# A minibinder interface on a Bacillota polysaccharide deacetylase

The target was a polysaccharide deacetylase from Bacillota, possibly a single domain of the full protein. Its site consisted of helices and adjoining loops, where hydrophobic side chains lay among basic ones.

Target sequence: MRIIFCWDDGALQDQKLFALHEKYELPGMFFVPTSNREGREVLTPAMIRQARSPWVAFGGHTHSHVYLTQIPAEQIEPEISANQNYLQEVLGEPIAHFCLPGGKYKREMLPLLYRYFRTVRTADTMCFRNRGPLYRPALHFYPRGVKSLLGNALRNHSFPEARLVWARRREPYFTLLRELLQYEEPRNDAMVMIWGHSWEIEELQLWEELEALFALCSTRYRSCCIPYDAIDAAGGPAAL

Starting minibinder, 69 residues: MAIIDERDVDRFYRRMERIERRFERRARRRGASDDEIDDVVNSPEMNAAFRREYRRMMRRARRRARRRR

Predicted structure:
């Protein structure tokens, strides 16, 4: 099992996540837009520079935090390249990873995205196997309804996980999340990308739940937790 | 390919609830312990039922997709 932490939108509460990733020595990926057209404040260049550590990495999330399916096709390249150039200038290093705002895309967009980024991530649930360069997450750090999880697992042919969601359907969400980690632990092909938003963690008062998960991962699952930059290191010819 | 919609999942969920209750009642009639009844969901018969109901759902979804062509 490989565990990967990802955090989207570049909200100011990401500063709490930087501290938690450092405290527990767990790698985290932060997908940060240049700005957010919905009006949510985004991390400043100074905040991004100050967060640099072995435990904090950055990826692109568009210039204005737009759903790429909701803009003209000719605006897609400016949105992704302006944000990539911004982050590269701020950090002085390559930005190789991208997350789709809202997980929204059309398949014809992928060749353009792959010209700029090694990997592209969606906003899915119940995807426990990935071949890349398109990556679909397993777990959302946000309480999800059982029917939503079950439906996603069935759509993704995650039958053992769908059966576990069914069997444990009456348990609290974060108990089910930990049971899915325990189920995947002996599986070498399992990729458990855990994603969320620091502003949702703040709104729902989930910081204690997150710290409990980080404590578990930093002890029991320490060897499973990898940096985002390592997700495509499997080296298989499966991209043919 | 999201050919499975929310109504398909809801039907699948309700059918699985009915099947599970039926297996639990059958196990109880055969003198199963409370722990054995709680573990019915992990039985080979439940796994087979889960796969069968998935295939049923997929057949329905495929028929619906063909009608939209």
């Amino acid at each position: 099992m490989r565990i990967i932490f990802c955090w989207d939108d570049g909200a100011l509460q990401d500063q709490k996540l930087f501290a938690l990733h450092e405290k527990y020595e767990l790698p985290g990926m932060f997908f940060v837009p240049t700005s957010n057209r919905e009006g949510r404040e985004v991390l400043t260049p100074a905040m991004i520079r100050q967060a640099r550590s072995p435990w904090v990495a950055f990826g692109g999330h568009t210039h204005s935090h737009v759903y790429l399916t909701q803009i003209p096709a000719e605006q897609i390249e400016p949105e992704i390249s302006a944000n990539q150039n911004y982050l590269q200038e701020v950090l002085g290093e390559p930005i190789a990873h991208f997350c789709l705002p809202g997980g929204k895309y059309k398949r014809e967009m992928l060749p353009l995205l792959y010209r700029y980024f090694r990997t592209v991530r969606t906003a899915d649930t119940m995807c426990f196997r990935n071949r890349g360069p398109l990556y679909r997450p397993a777990l959302h750090f946000y309480p999800r309804g059982v029917k939503s999880l079950l439906g996603n697992a069935l759509r993704n042919h995650s039958f053992p996980e769908a059966r576990l969601v069914w069997a444990r359907r009456r348990e609290p969400y974060f108990t089910l999340l930990r049971e899915l980690l325990q189920y995947e632990e002996p599986r070498n092909d399992a990729m458990v990308m855990i994603w969320g938003h620091s502003w949702e963690i703040e709104e729902l008062q989930l910081w204690e739940e997150l710290e409990a998960l980080f404590a578990l991962c930093s002890t029991r699952y320490r060897s499973c937790c990898i940096p985002y930059d390592a997700i495509d290191a499997a080296g298989g010819p499966a991209a043919l | 390919m999201a050919i499975i919609d929310e109504r398909d999942v809801d039907r699948f969920y309700r059918r699985m609830e009915r099947i599970e209750r039926r297996f639990e009642r059958r196990a109880r009639r055969r003198g199963a312990s409370d722990d054995e009844i709680d573990d019915v969901v992990n039985s080979p018969e439940m796994n087979a039922a889960f796969r069968r109901e998935y295939r049923r759902m997929m057949r329905r979804a495929r028929r619906r997709a063909r009608r939209r062509r």

All structures and binding effects here were model predictions, and experiments might show otherwise.

Residues numbered 146 to 170 belong to the target, and those up to 69 to the binder. Initially, the binder's N-terminal loop lay against Leu154 and Arg155, and its helix 1 ran past Lys147, Leu150, Trp166 and Arg169. Helix 2 touched Ala167, while helix 3 covered Leu154, Phe159 and Arg163. Each variant was made from the running best, and its changes were carried forward only if predicted binding improved.

## The N-terminal loop and helix 1

In D5T+Y13E, loop residue Asp5 had only grazed Arg155, whereas Tyr13 in helix 1 had rested against Lys147, Trp166 and Arg169. Against the running best, the variant was predicted to be weaker. Thr5 stayed marginal, Glu13 kept only Trp166, and binder Glu20 lost its hydrogen bond to that tryptophan. Glutamate probably could not replace the broad surface of the ring, although the changes were not separated.

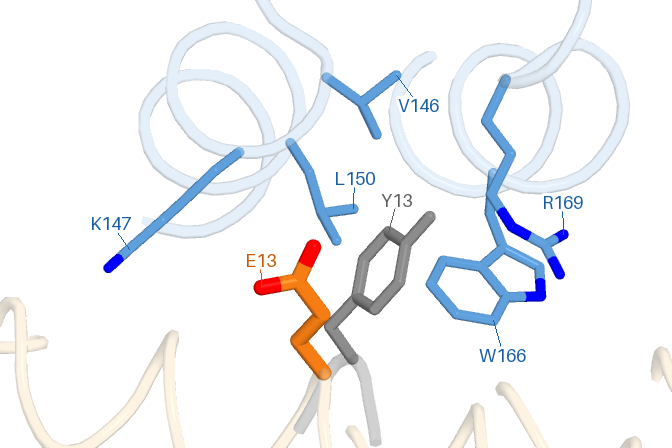
Y13E near target Lys147, Trp166 and Arg169, with the old side chain gray, the new one orange and target residues blue. Dashes in these pictures mark polar contacts in a single prediction; the text follows the consensus of the predictions, so the two can differ.

I4V+E17D+V41A shortened three side chains: Ile4, which lay on Leu154 and Arg155; Glu17, on Trp166; and Val41 of helix 2, on Ala167. The binder bearing them was predicted to engage the target far less tightly than the running best. Val4 kept a backbone hydrogen bond to Arg155 but missed Leu154, Asp17 traded Trp166 for a salt bridge with Arg169, and Ala41 still met Ala167. The lost packing apparently outweighed the added charge pairing.

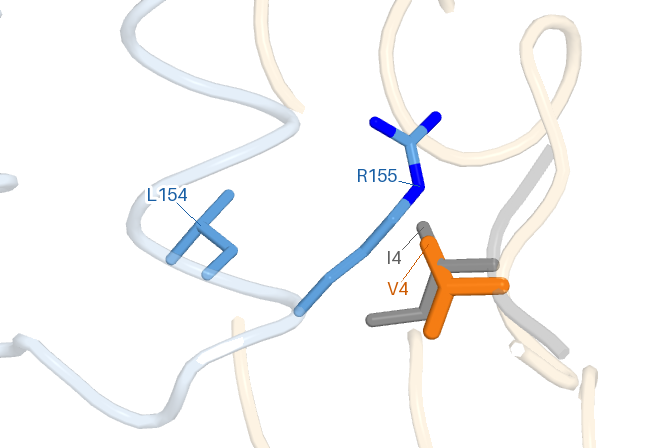
I4V beside target Leu154 and Arg155.

D5E+E20R altered the peripheral Asp5 along with Glu20, which had hydrogen-bonded to Trp166 and formed a salt bridge with Arg169. When these changes went into the binder, predicted affinity fell. Arg20 lay against both target residues but brought its positive charge close to Arg169. Repulsion was a likely cost, even though binder Glu17 took over the salt bridge.

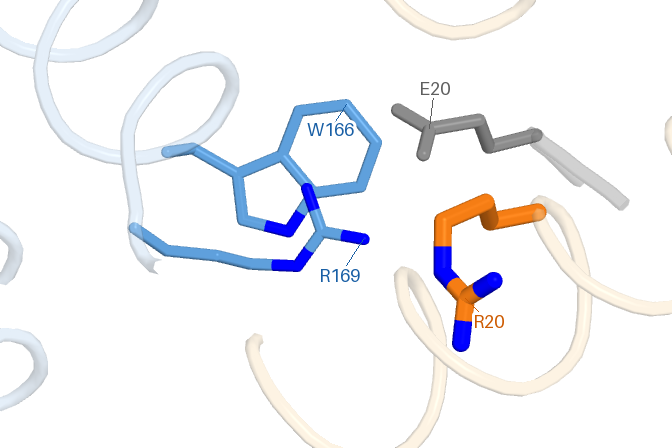
E20R beside target Trp166 and Arg169.

I4V+D5M+E17Y replaced Ile4 on Leu154 and Arg155, Asp5 at the edge of Arg155, and Glu17 on Trp166. The computed consequence was weakened binding. Val4 again fell short of Leu154, and neither Met5 nor Tyr17 made more than glancing contact. Isoleucine's extra carbon may have mattered, but both valine variants also changed position 17.

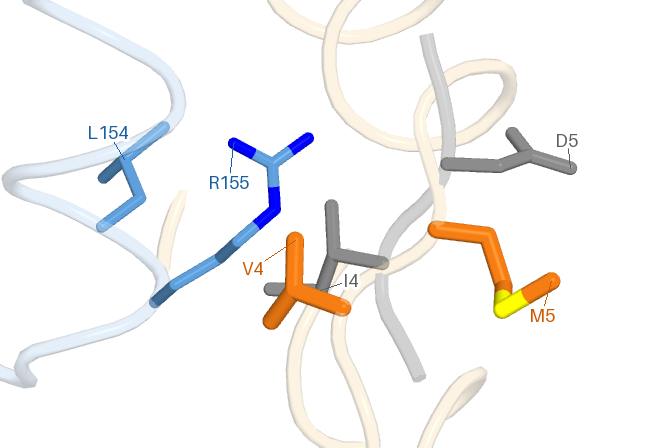
I4V+D5M with target Leu154 and Arg155.

D5E+F23L+N42A involved Asp5, which brushed Arg155; Phe23 in helix 1, which had no lasting target contact; and Asn42 in helix 2, which brushed Arg163. Compared with the running best, modelled binding was stronger, and all three changes were carried forward. Glu5 remained marginal, Leu23 and Ala42 held no steady contact, and binder Tyr54 lost its hydrogen bond to His157. The contacts did not explain the gain.

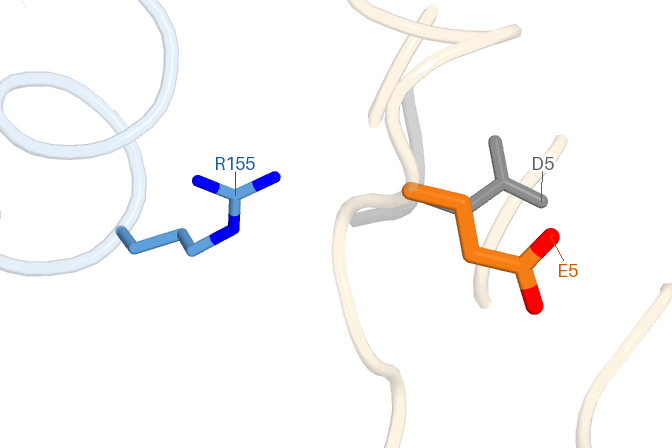
D5E next to target Arg155.

## Helix 3 and the surface around Phe159

I4R+E17Q+F50Y changed Ile4 on Leu154 and Arg155, Glu17 on Trp166, and Phe50 of helix 3, which sat against Leu154, Ala162 and Arg163. This binder was expected to engage the target far less tightly than the running best. It could not be placed reliably, so its contacts were unknown. Plausibly, arginine was repelled by Arg155, or the tyrosine hydroxyl fitted poorly on a largely nonpolar patch.

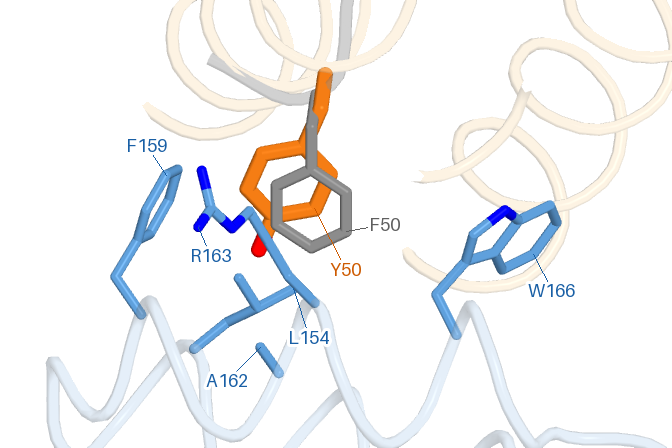
F50Y laid onto the earlier design's pose, with target Leu154, Phe159, Ala162, Arg163 and Trp166.

I4K+F50Q+M57Y replaced three residues that converged on Leu154: Ile4 from the loop, and Phe50 and Met57 from helix 3. With these in the binder, predicted affinity fell sharply. No dependable bound arrangement emerged. Charged and polar groups probably disrupted the hydrophobic cover over Leu154, though no single change could be blamed.

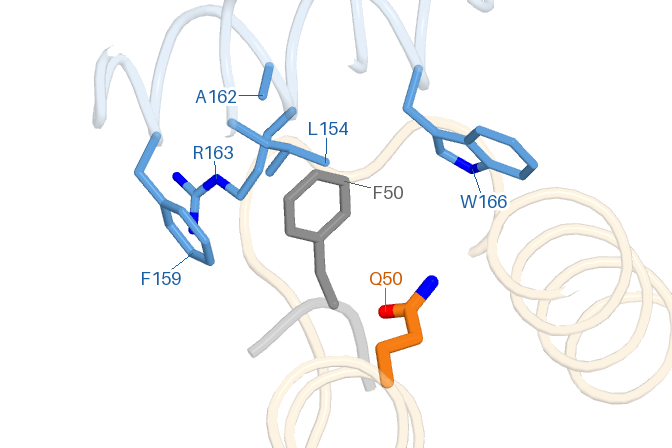
F50Q superimposed on the earlier design's pose, with target Leu154, Phe159, Ala162, Arg163 and Trp166.

In V41I+N47F+R51L, Val41 had touched Ala167, while in helix 3 Asn47 had skimmed Arg163 and Arg51 had held a like charge near it. The predicted consequence was weakened binding. Ile41 kept Ala167, Phe47 leaned on Arg163 and Leu51 reached Phe159. However, Glu17 and Glu20 lost interactions with Trp166, and Phe50 left Leu154, suggesting that the new packing shifted the binder off existing contacts.

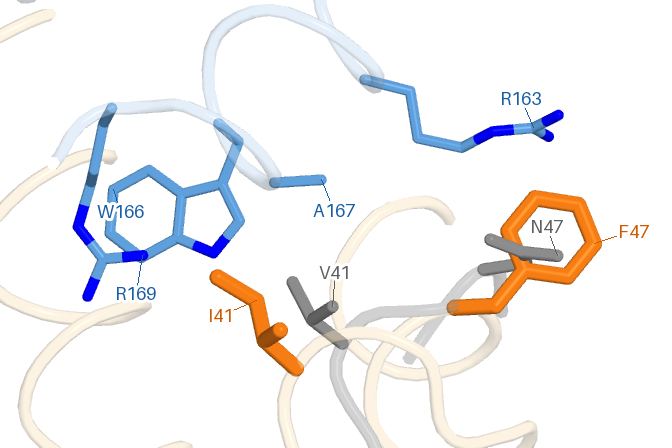
V41I+N47F with target Arg163, Trp166, Ala167 and Arg169.

E17K+R51Y exchanged Glu17, which lay on Trp166, and Arg51, close to Arg163. Relative to the running best, the prediction was weaker binding. Tyr51 met Phe159, but Lys17 only skimmed Trp166 and Arg169, and the hydrogen bond from Glu20 to Trp166 disappeared. A lysine probably suited this basic neighborhood poorly.

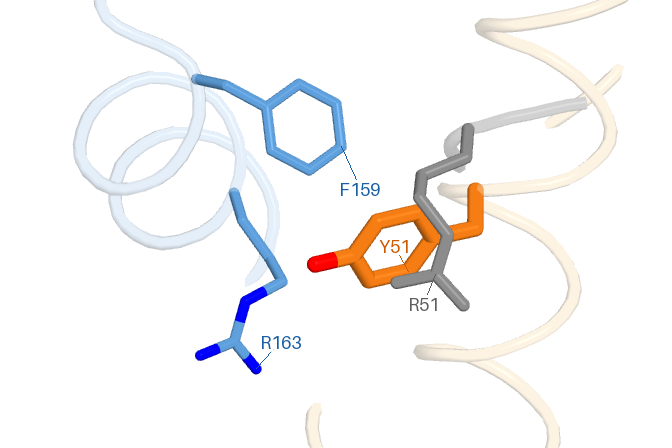
R51Y with target Phe159 and Arg163.

## Helix 1 at Gly151

V9A+E17A+R51K changed Val9, seated against Lys147 and Gly151, together with Glu17 on Trp166 and Arg51 near Arg163. The resulting binder was modelled as engaging the target far less tightly than the running best. Both alanines made scant contact, and Lys51 preserved the like-charge pairing. Hydrogen bonds from Ile4 to Arg155 and Glu20 to Trp166 were lost. New salt bridges to Arg170 apparently could not offset a looser helix 1.

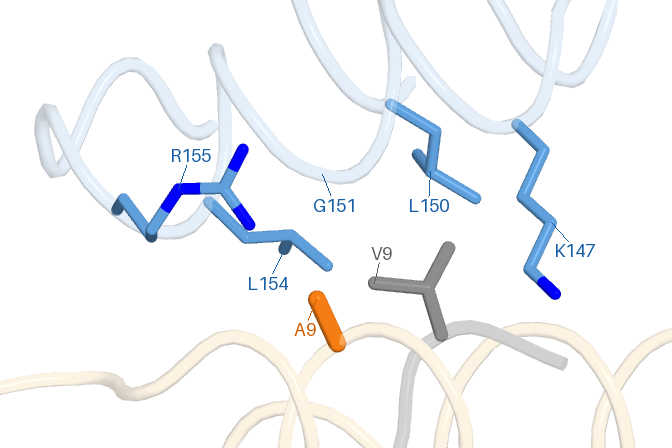
V9A among target Lys147, Gly151, Leu154 and Arg155.

In V9I+M46A+E53Q, Val9 had contacted Lys147 and Gly151, while in helix 3 Met46 had grazed Trp166 and Glu53 had no steady partner. Once these changes were introduced, computed affinity dropped steeply. Ile9 touched Gly151 and Leu154, Phe50 lost Leu154, and Glu20 lost its hydrogen bond to Trp166. Glycine lets a neighboring helix approach closely, so valine may have fitted a space that alanine underfilled and isoleucine crowded. Neither was tested alone.

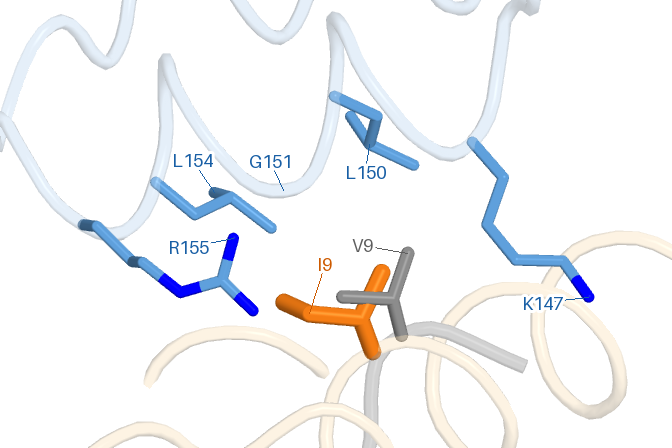
V9I among target Lys147, Leu150, Gly151 and Leu154.

## Around Arg163, Trp166 and Ala167

A27I+V41P replaced Ala27 of helix 1, which had no stable target contact, and Val41 of helix 2, on Ala167. The predicted consequence was strengthened binding, and both changes were kept. Pro41 still met Ala167, Ile27 found no steady partner, and Tyr13 gained Val146. Proline's restricted backbone or isoleucine's bulk might have steadied the binder's fold, but the contacts offered little explanation.

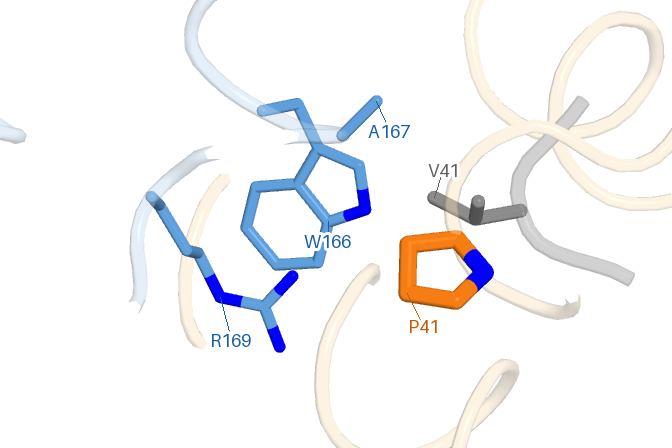
V41P beside target Trp166, Ala167 and Arg169.

E45A+M46G+N47E altered consecutive helix 3 residues. Glu45 had no regular target contact, Met46 brushed Trp166, and Asn47 brushed Arg163. Set against the running best, the variant was computed to be weaker. Glu47 lay along Arg163 without a salt bridge, and Gly46 hardly reached that arginine. Ile4 lost its backbone hydrogen bond to Arg155, and Val9 lost Lys147. Glycine, a poor helix former, may have loosened helix 3.

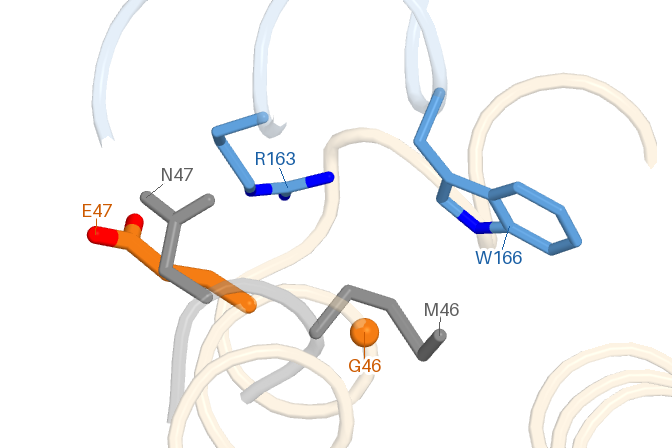
M46G+N47E with target Arg163 and Trp166.

M46G+N47E changed the same light contacts with Trp166 and Arg163 while leaving Glu45 in place. The binder bearing this pair was predicted to hold the target less tightly than the running best. Glu47 again met Arg163 without a salt bridge, and the same Ile4 and Val9 contacts vanished. E45A was therefore not needed for the decline, though the other two changes remained entangled.

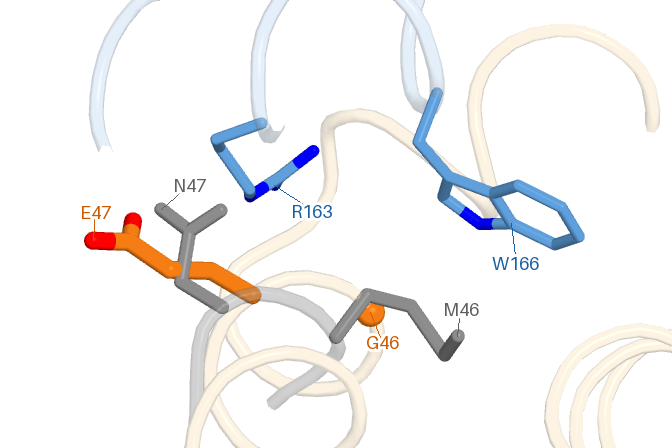
M46G+N47E beside target Arg163 and Trp166.

E5T+Y13M+M46G replaced Tyr13, now spanning Val146, Lys147, Trp166 and Arg169, along with Glu5 and Met46, which skimmed Arg155 and Trp166 respectively. When these went in, modelled affinity fell. Met13 reached Lys147, Leu150 and Trp166 but missed Val146 and Arg169, and Gly46 had no steady contact. Either the missing ring or a more flexible helix 3 could have been responsible.

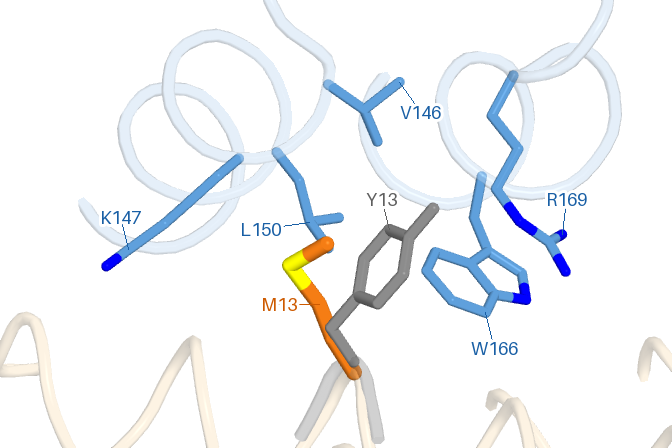
Y13M with target Val146, Lys147, Leu150, Trp166 and Arg169.

In A2V+D35E+N47E, neither Ala2 in the loop nor Asp35 in helix 2 had a lasting target contact, and Asn47 had grazed Arg163. The computed consequence was strengthened binding, and this became the running best. Val2 made a backbone hydrogen bond to His157, and Glu47 both lay against Arg163 and formed a salt bridge with it. Glu35 had no steady partner, while Ile4 gained His157 and Glu24 paired with Arg170. Glutamate at 47 may have needed a glycine-free helix to pair well, although the loop contacts could equally have supplied the gain.

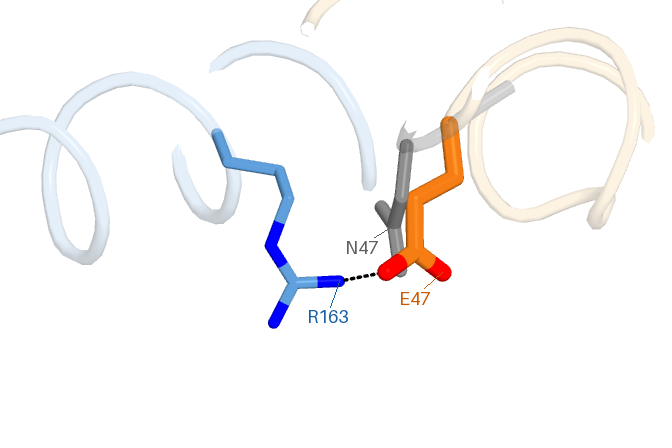
N47E next to target Arg163.

P41A+A42N+E47D changed Pro41, by then nestled against Trp166, Ala167, Arg169 and Arg170; Ala42, on Ala167; and Glu47, paired with Arg163. This binder was predicted to engage the target far less tightly than the running best. Ala41 gained a backbone hydrogen bond to Arg163 but packed only against Ala167, and Asn42 made glancing contacts. Asp47 kept the salt bridge without the packing, and the loop lost His157. Polar contacts seemingly could not substitute for a close fit.

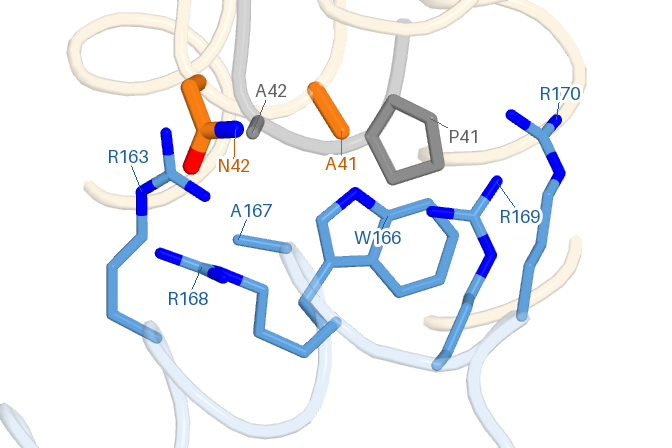
P41A+A42N with target Arg163, Trp166, Ala167, Arg168, Arg169 and Arg170.

Y13Q+D38K+M58Q replaced Tyr13 on Lys147 and Trp166, Asp38 of helix 2 at the fringe of Arg170, and Met58 of helix 3 at the fringe of His157. With these changes, expected affinity fell. Gln13 kept only Lys147, while Lys38 and Gln58 stayed peripheral. Glu20 and Pro41 also lost their packing against Trp166. As with glutamate and methionine at position 13, removing the aromatic ring was a plausible cause.

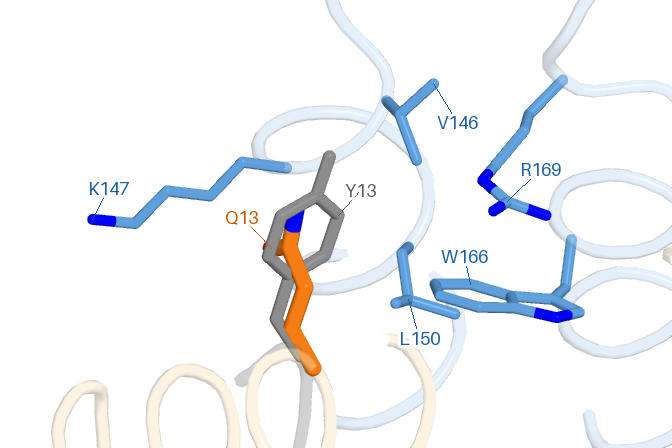
Y13Q near target Lys147, Trp166 and Arg169.

## The interface as a whole

The best design overall carried A2V+D5E+F23L+A27I+D35E+V41P+N42A+N47E and was predicted to bind far more strongly than the starting design, with a confidently modelled interface.

Final sequence: MVIIEERDVDRFYRRMERIERRLERRIRRRGASDEEIDDVPASPEMEAAFRREYRRMMRRARRRARRRR

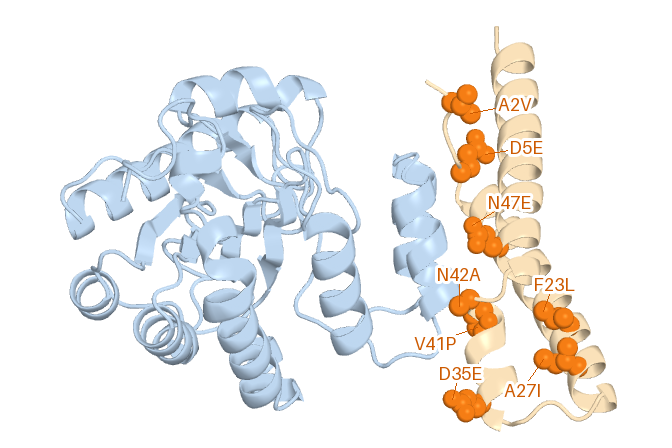
The final complex, with the target pale blue, the binder pale orange and side chains that differ from the start as orange spheres.

The predictions favored a hydrophobic center that fitted closely over the target's Leu150, Leu154, Phe159 and Trp166. Binder Ile4, Phe12, Tyr54 and Met57 covered Leu154, while Tyr13, Met16, Pro41 and Phe50 surrounded Trp166. The preferred side chains were isoleucine at 4, valine at 9 against Gly151, aromatic rings at 13 and 50, and compact proline and alanine at 41 and 42 against Ala167.

Around that center, the predictions favored acidic residues facing the target's basic ones: Asp10 with Lys147, Glu20 with Arg169 and Arg170, Glu24 with Arg170, and Glu47 with Arg163. Backbone hydrogen bonds from Val2 to His157 and Ile37 to Arg170 completed the rim.

Because changes always came in groups, these preferences remained inferences. The predictions argued against positive charge at 4, 17 or 20, polar replacements for Phe50, glycine or alanine at 46, and shortening side chains that already fitted. Every variant replacing Tyr13 or Glu17 also fared worse, and extra salt bridges did not rescue predicted binding when central packing was lost.